# Nanobody mutations against a DUF503 domain-containing protein

Target, a DUF503 domain-containing protein from Eubacteriales: MCTVGFITIHIPYAQSLKEKRRVVKSVIARTIGKFSVSCIEADYCDLWQKAMIGIGYVSSDQGQADKIENRIRAFYEEFGEFEILDMSFEKFTV

Starting nanobody, numbered sequentially along the chain: QVQLQESGGGLVQAGGSLRLSCAASGSIDSDAGMGWYRQAPGKQREFVAISLTSSTGYAGSVKGRFTISRDNAKNTVYLQMNSLEPEDTAVYYCNVIDDDGEYWGQGTQVTVSA

The two are predicted to dock like this:
């Protein structure tokens, strides 16, 4: 089973692309360090205050996929560096 | 290779103040992000504050009480902590984010007694 997630974030104090990228790089590194996932900046790369974090992972069944999603949601809700605008996860079997 | 050393932690009564310092050794970008995180026992590390090139960010729980500042000539970031509460008790970690990576200090203990 494969899961793909997209988390859209807002960094209201960032005043340049480089400032945003400093925060986004840290978020990605901490996501990869906490979870066994692929993680990238998936959209809004040219905006100073907005980013989409793309997350991908595999699991043995739906129950495991849901547990990992819930842990990721909780992890992102505890960040103080940004506000969450949206979180969306899609699951599919191959 | 960047190494970070925090100082200024200790025991303080509620309502008191502390000033943390973190000196970076080695070469860091002049536009590196420098910040503070904290970790209470049994909890995950949480964001406190960040100093970027022209802006600062704060966690909501510390906004108005804590002030981040930096001295680029000394490669040092500071955290002035006022109106401390028992809930601020944690190990405080310095953080640097530059083009080649993210670096962490060893941490300094802050304990706020009631």
């Amino acid at each position: 089973m494969c899961t793909v997630g997209f988390i859209t974030i807002h960094i209201p104090y960032a005043q340049s692309l480089k400032e945003k990228r400093r925060v986004v790089k840290s978020v990605i590194a901490r996501t990869i360090g906490k979870f066994s996932v692929s993680c990238i900046e998936a959209d809004y790369c040219d905006l100073w205050q907005k980013a989409m974090i793309g997350i991908g992972y595999v699991s043995s069944d739906q129950g495991q996929a849901d547990k990992i999603e819930n842990r990721i949601r909780a992890f992102y809700e505890e960040f103080g560096e940004f506000e969450i605008l949206d979180m969306s996860f899609e699951k599919f079997t191959v | 290779q960047v190494q970070l050393q925090e100082s200024g932690g200790g025991l303080v009564q509620a309502g008191g103040s502390l000033r943390l310092s973190c000196a970076a050794s080695g070469s860091i970008d002049s536009d590196a992000g420098m910040g503070w995180y904290r970790q209470a026992p049994g909890k995950q590390r949480e964001f406190v504050a960040i100093s970027l090139t022209s802006s600062t960010g704060y966690a909501g729980s510390v906004k108005g009480r804590f002030t981040i500042s930096r001295d680029n000539a000394k490669n040092t970031v500071y955290l002035q902590m006022n109106s401390l509460e028992p809930e601020d008790t944690a190990v405080y970690y310095c953080n640097v984010i530059d083009d080649d990576g993210e670096y962490w200090g060893q941490g300094t203990q802050v304990t706020v007694s009631a």

All structures and binding effects here are computed predictions that would need confirming by experiment.

## Leu52Asn and Ser54Tyr

The first mutant changed two CDR2 residues of the parent, the best design at each stage. Leu52 lay against target Tyr13, Glu19 and Arg22, and Ser54 hydrogen-bonded to Glu19 through backbone and side chain. Leu52Asn with Ser54Tyr was predicted to be severely damaging. No reliable binding arrangement emerged, and neither mutation could be singled out.

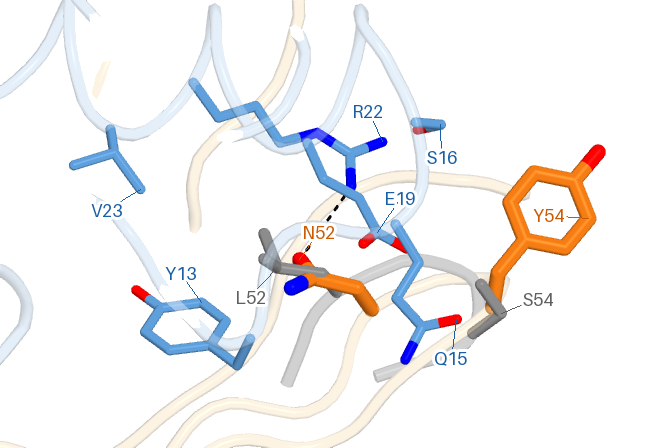
Leu52Asn and Ser54Tyr near target Tyr13, Glu19 and Arg22, with old side chains gray, new ones orange and target residues blue. In every panel, a dashed line is a polar contact in that particular model; the text follows the consensus of the predictions, so the two can differ.

## Ser55Gly and Gly57Ser

Also in CDR2, Ser55 touched target Gln15 and hydrogen-bonded to Glu19 and the Tyr13 backbone, while Gly57 only grazed Tyr13. Together, Ser55Gly and Gly57Ser were expected to reduce affinity sharply. The complex could not be modelled with confidence. Losing the Ser55 hydroxyl was a plausible cause, though the pairing left this open.

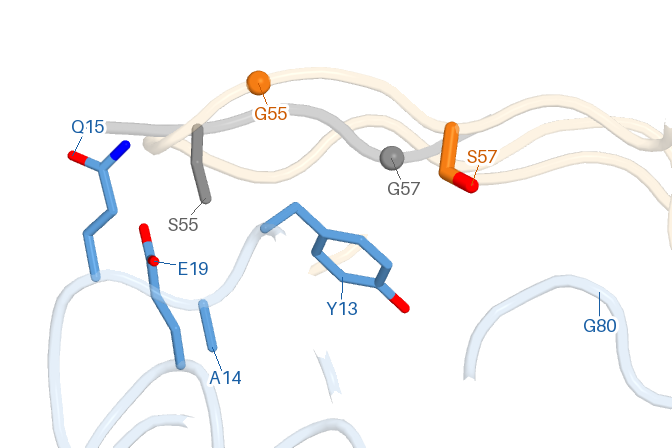
Ser55Gly and Gly57Ser beside target Tyr13, Gln15, Glu19 and Gly80.

## Gly57His

Gly57, with its marginal contact to target Tyr13, was next changed alone. Gly57His was predicted to be advantageous and entered the parent. The imidazole rested against target Tyr13 and Glu81, and the residue hydrogen-bonded to the Gly80 backbone, apparently filling unused space between two target loops.

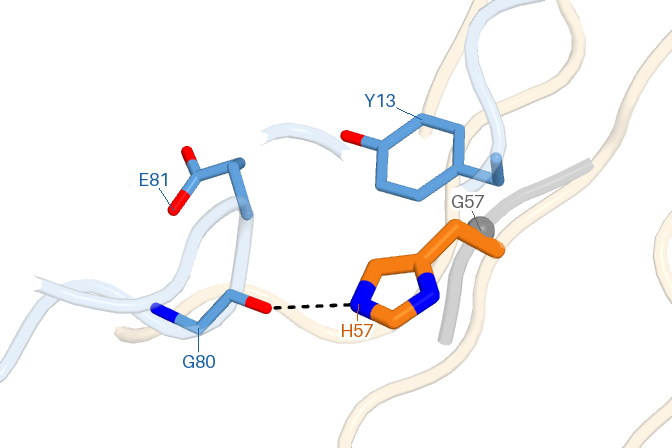
Gly57His with target Tyr13, Gly80 and Glu81.

## His57Ile

His57Ile replaced the ring bridging target Tyr13, Gly80 and Glu81 with an aliphatic group. The change was computed to be highly unfavorable, leaving no dependable model of the complex. Isoleucine's branched shape and lack of a polar group may both have suited the site poorly.

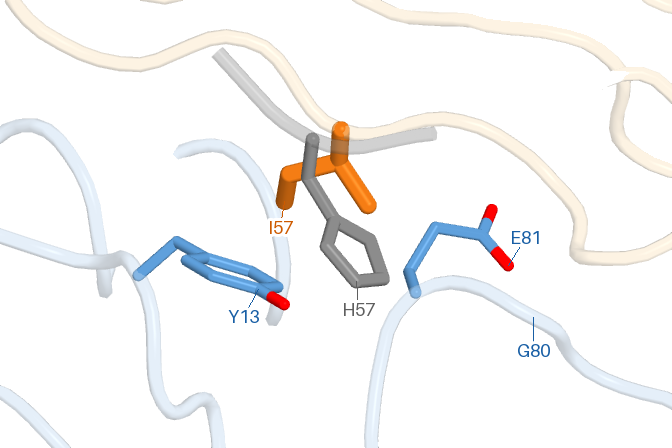
His57Ile near target Tyr13, Gly80 and Glu81.

## Ser54Gln and Glu102Arg

Ser54 made two hydrogen bonds to target Glu19, and Glu102 in CDR3 touched and hydrogen-bonded to target Ser26. Combining Ser54Gln with Glu102Arg was predicted to be deleterious. Gln54 reached target Gln15 but kept only the backbone bond to Glu19. Arg102 retained Ser26 and formed a salt bridge with target Glu81, yet sat close to target Arg30, where repulsion may have outweighed the gain.

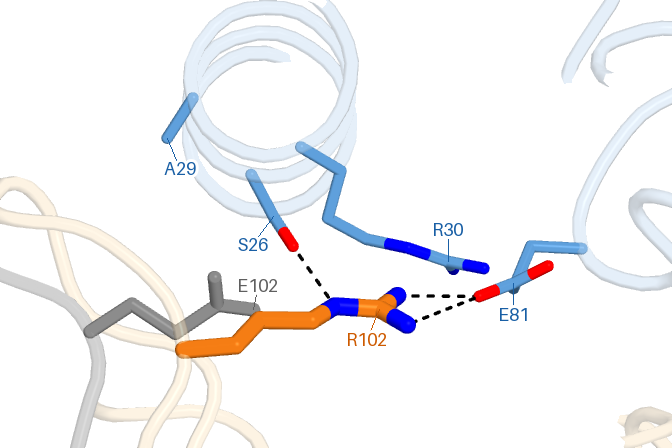
Glu102Arg among target Ser26, Ala29, Arg30 and Glu81.

## Leu52Glu

Leu52Glu put a charge where leucine met target Tyr13, Glu19 and Arg22. A large drop in affinity was expected, and the nanobody could not be placed reliably. The carboxylate probably disrupted a nonpolar contact and may have repelled Glu19, despite the nearby arginine.

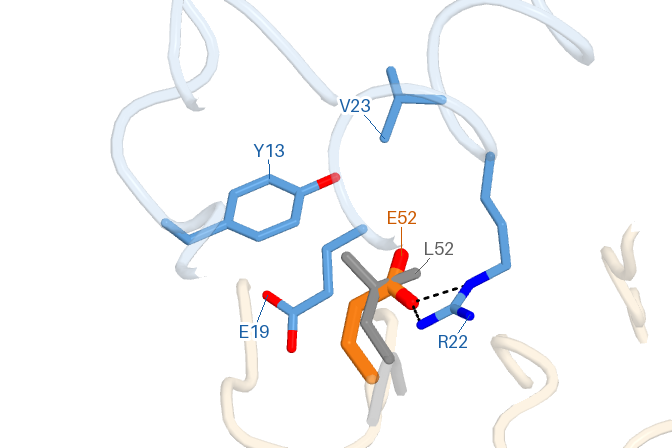
Leu52Glu facing target Tyr13, Glu19, Arg22 and Val23.

## Gly33Val and Asp100Leu

Gly33 in CDR1 had little contact with target Arg22, and Asp100 in CDR3 had little with Lys25. Gly33Val plus Asp100Leu was computed to be unfavorable. Val33 leaned on Arg22 while the nanobody's Leu52 lost that contact, and Leu100 stayed peripheral. Crowding at Arg22 or the loss of an acid near Lys25 could have been responsible.

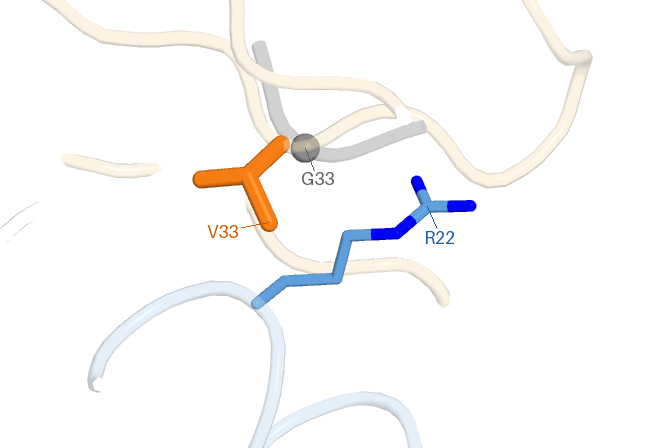
Gly33Val next to target Arg22.

## Ile50Leu and Ile97Phe

Ile50 in CDR2 contacted target Tyr13, and Ile97 in CDR3 lay on Arg22 and Ser26 of the target helix. Ile50Leu with Ile97Phe was expected to enhance affinity, and both were carried forward.

Leu50 kept Tyr13, while Phe97 spread over Lys25, Ser26 and Ala29. Elsewhere, the nanobody's Leu52 reached target Val23, Ser55 shifted from Gln15 to Tyr13, and Asp99 gained a salt bridge to Lys25, although Asp29 lost its bridge to Arg22. Broader coverage of the helix may have helped, but the two mutations were never separated.

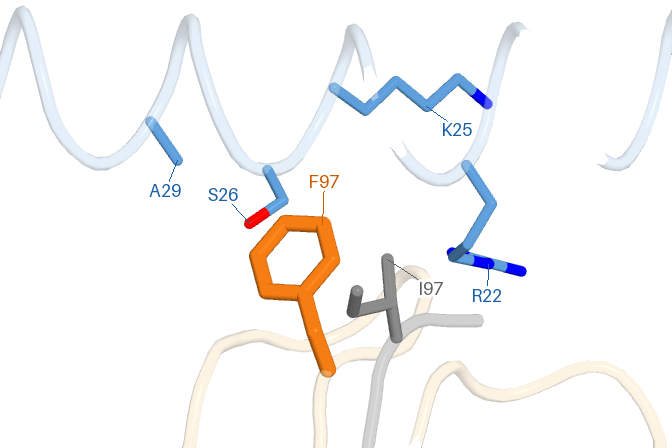
Ile97Phe along target Arg22, Lys25, Ser26 and Ala29.

## Thr53His

By this stage, Thr53 in CDR2 only brushed target Glu19. Thr53His was predicted to be strongly deleterious. His53 also hardly engaged Glu19, and the nanobody's Asp31 lost its salt bridge to target Arg22, while Ser54 and Glu102 each gained a hydrogen bond. These shifts did not readily explain so large an effect.

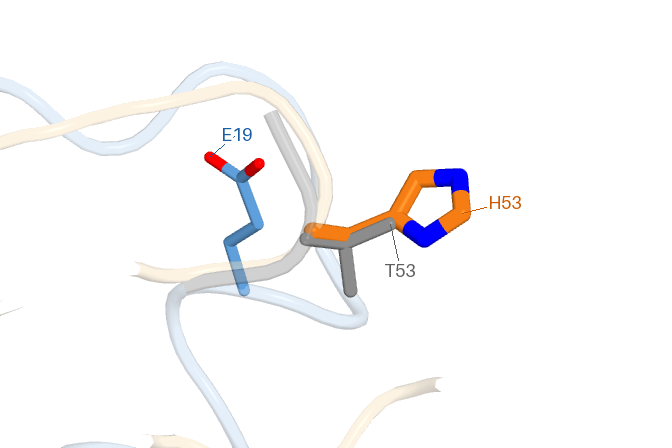
Thr53His beside target Glu19.

## Ser55Tyr

Ser55 now nestled against target Tyr13 and hydrogen-bonded to its backbone and to Glu19. Ser55Tyr was computed to be very unfavorable, and no trustworthy complex resulted. Tyrosine's hydroxyl sits much farther from the backbone, so it probably could not reproduce these short-range bonds.

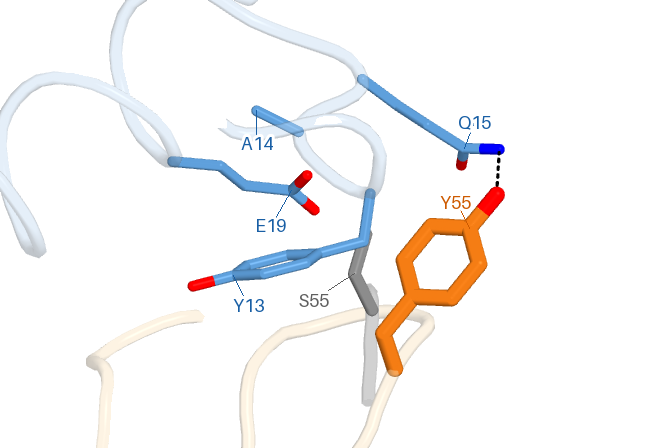
Ser55Tyr near target Tyr13, Ala14, Gln15 and Glu19.

## Ser54His

In the current parent, Ser54 bonded to target Glu19 only through its backbone. Ser54His was predicted to be tolerated, with no clear gain, so serine stayed. His54 preserved that bond, suggesting that the side chain mattered little here.

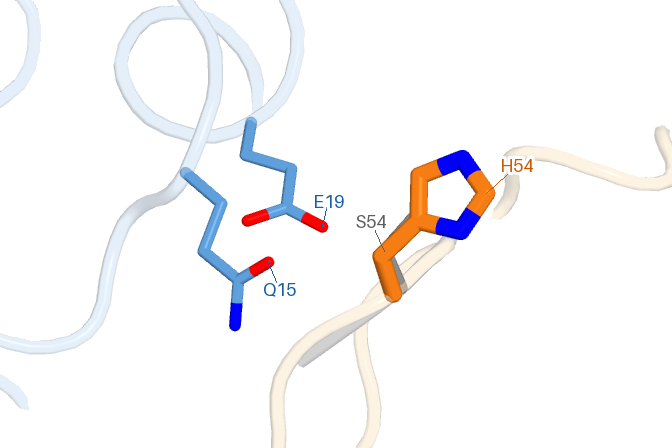
Ser54His with target Gln15 and Glu19.

## Ser55Val and Phe97Pro

Ser55Val altered the residue bonded to target Tyr13 and Glu19, and Phe97Pro the ring covering Lys25, Ser26 and Ala29. The mutant was expected to reduce affinity greatly. Val55 touched Tyr13 and Gln15 without any hydrogen bonds, and Pro97 reached only Ser26. Either loss could have contributed.

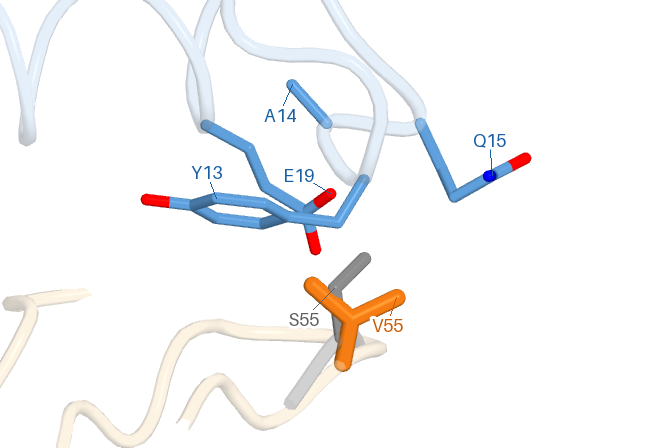
Ser55Val against target Tyr13, Ala14, Gln15 and Glu19.

## Thr53Ser

Thr53Ser removed a methyl group from a residue at the fringe of target Glu19. It was predicted to be neutral and was not retained. Ser53 and its neighbor Ser54 each gained a hydrogen bond to Glu19, perhaps adding little because that carboxylate already had partners.

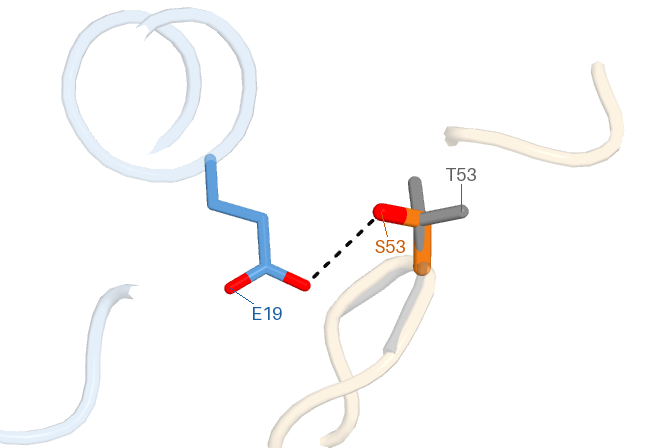
Thr53Ser next to target Glu19.

## Leu52Asn

Leu52, now contacting target Tyr13, Glu19, Arg22 and Val23, became asparagine on its own. This was predicted to be severely damaging, with no credible placement of the nanobody. As with glutamate, a polar group seemed unable to replace leucine's hydrophobic contacts, which might also account for the first mutant.

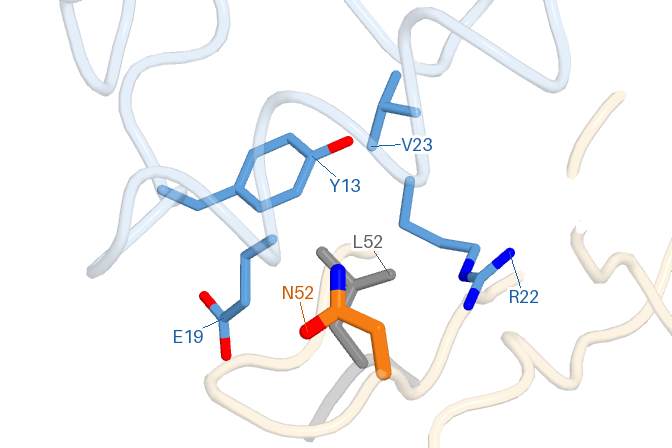
Leu52Asn laid onto the parent's pose, with target Tyr13, Glu19, Arg22 and Val23.

## Gly33Ser

Gly33Ser added a small side chain where glycine scarcely reached target Arg22. The mutation was predicted to be beneficial and joined the parent. Ser33 settled against Arg22, although the nanobody's Asp99 lost its salt bridge to target Lys25. Unlike valine in the earlier double mutant, serine left the Leu52 contact with Arg22 intact, suggesting a gap with room for only a small group.

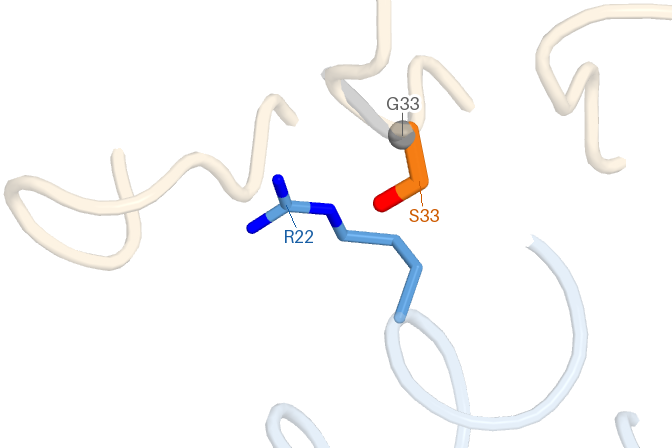
Gly33Ser beside target Arg22.

## Ser54Gly and His57Gly

Ser54 contributed a backbone bond to target Glu19, and His57 engaged Tyr13, Gly80 and Glu81. Ser54Gly with His57Gly was computed to be unfavorable. Gly54 kept its bond, but Gly57 only skimmed Tyr13, and the nanobody's Leu50 and Ser55 no longer rested on that ring. Given the earlier Gly57His result, losing histidine was the likelier cause.

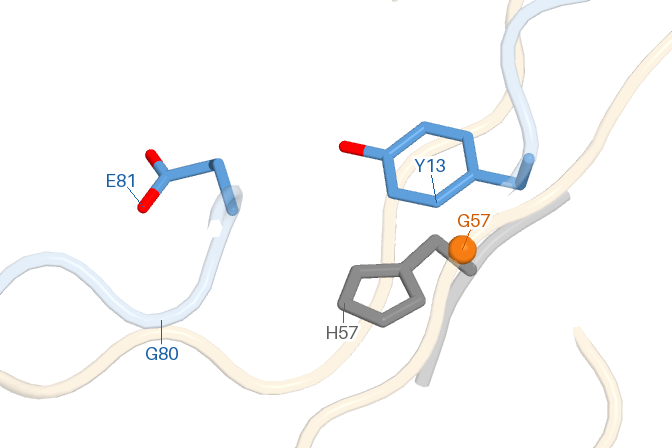
His57Gly near target Tyr13, Gly80 and Glu81.

## His57Tyr

His57Tyr exchanged one ring for another at the position touching target Tyr13 and Glu81 and bonded to Gly80. It was expected to reduce affinity, so histidine remained. Tyr57 kept both contacts but lacked the hydrogen bond to the Gly80 backbone, suggesting that histidine offered more than ring surface.

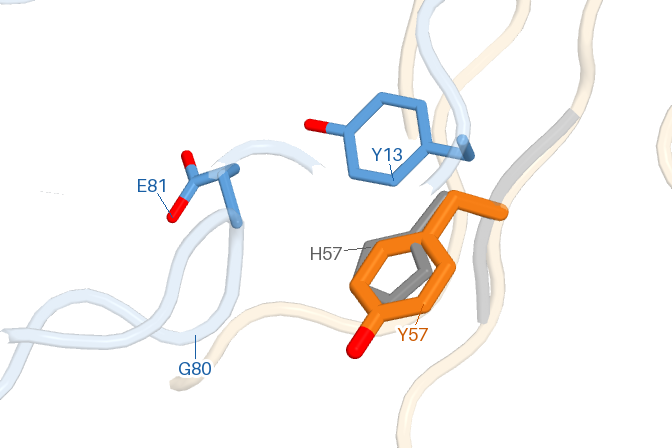
His57Tyr with target Tyr13, Gly80 and Glu81.

## The resulting design and the target's preferences

The best design carried Gly33Ser, Ile50Leu, Gly57His and Ile97Phe. Its interface was modelled with confidence, and it was predicted to bind far better than the starting nanobody.

Final sequence: QVQLQESGGGLVQAGGSLRLSCAASGSIDSDASMGWYRQAPGKQREFVALSLTSSTHYAGSVKGRFTISRDNAKNTVYLQMNSLEPEDTAVYYCNVFDDDGEYWGQGTQVTVSA

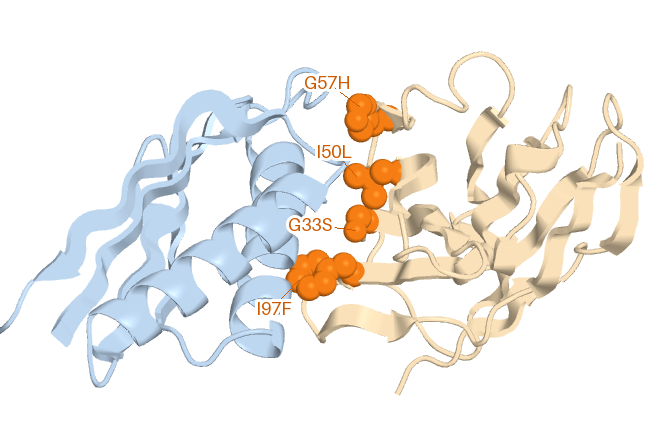
The final complex, with the target pale blue, the nanobody pale orange and the side chains that differ from the start as orange spheres.

Around target Tyr13 and Glu19, the predictions favored hydrophobic leucine at nanobody position 52 and a small hydrogen-bonding serine at 55. At 57 they favored histidine, which both contacted Tyr13 and Glu81 and bonded to the Gly80 backbone. Framework Tyr37 and Phe47, never varied, also engaged that loop.

Along the target helix, they favored serine at nanobody position 33 against Arg22 and, as a pair with Leu50, phenylalanine at 97 across Arg22, Lys25, Ser26 and Ala29. Acidic residues complemented the helix's positive charges in the final model: nanobody Asp31 paired with Lys18 and Arg22, Asp99 with Arg22, and Glu102 with Arg30.

Nanobody position 54 accepted histidine, and 53 accepted serine. The predictions argued against asparagine or glutamate at 52, histidine at 53, tyrosine at 55, and isoleucine, tyrosine or glycine at 57. Less certainly, since the evidence came from double mutants, they also discouraged removing the hydroxyl at 55, placing proline at 97 or setting a positive charge at 102 beside target Arg30.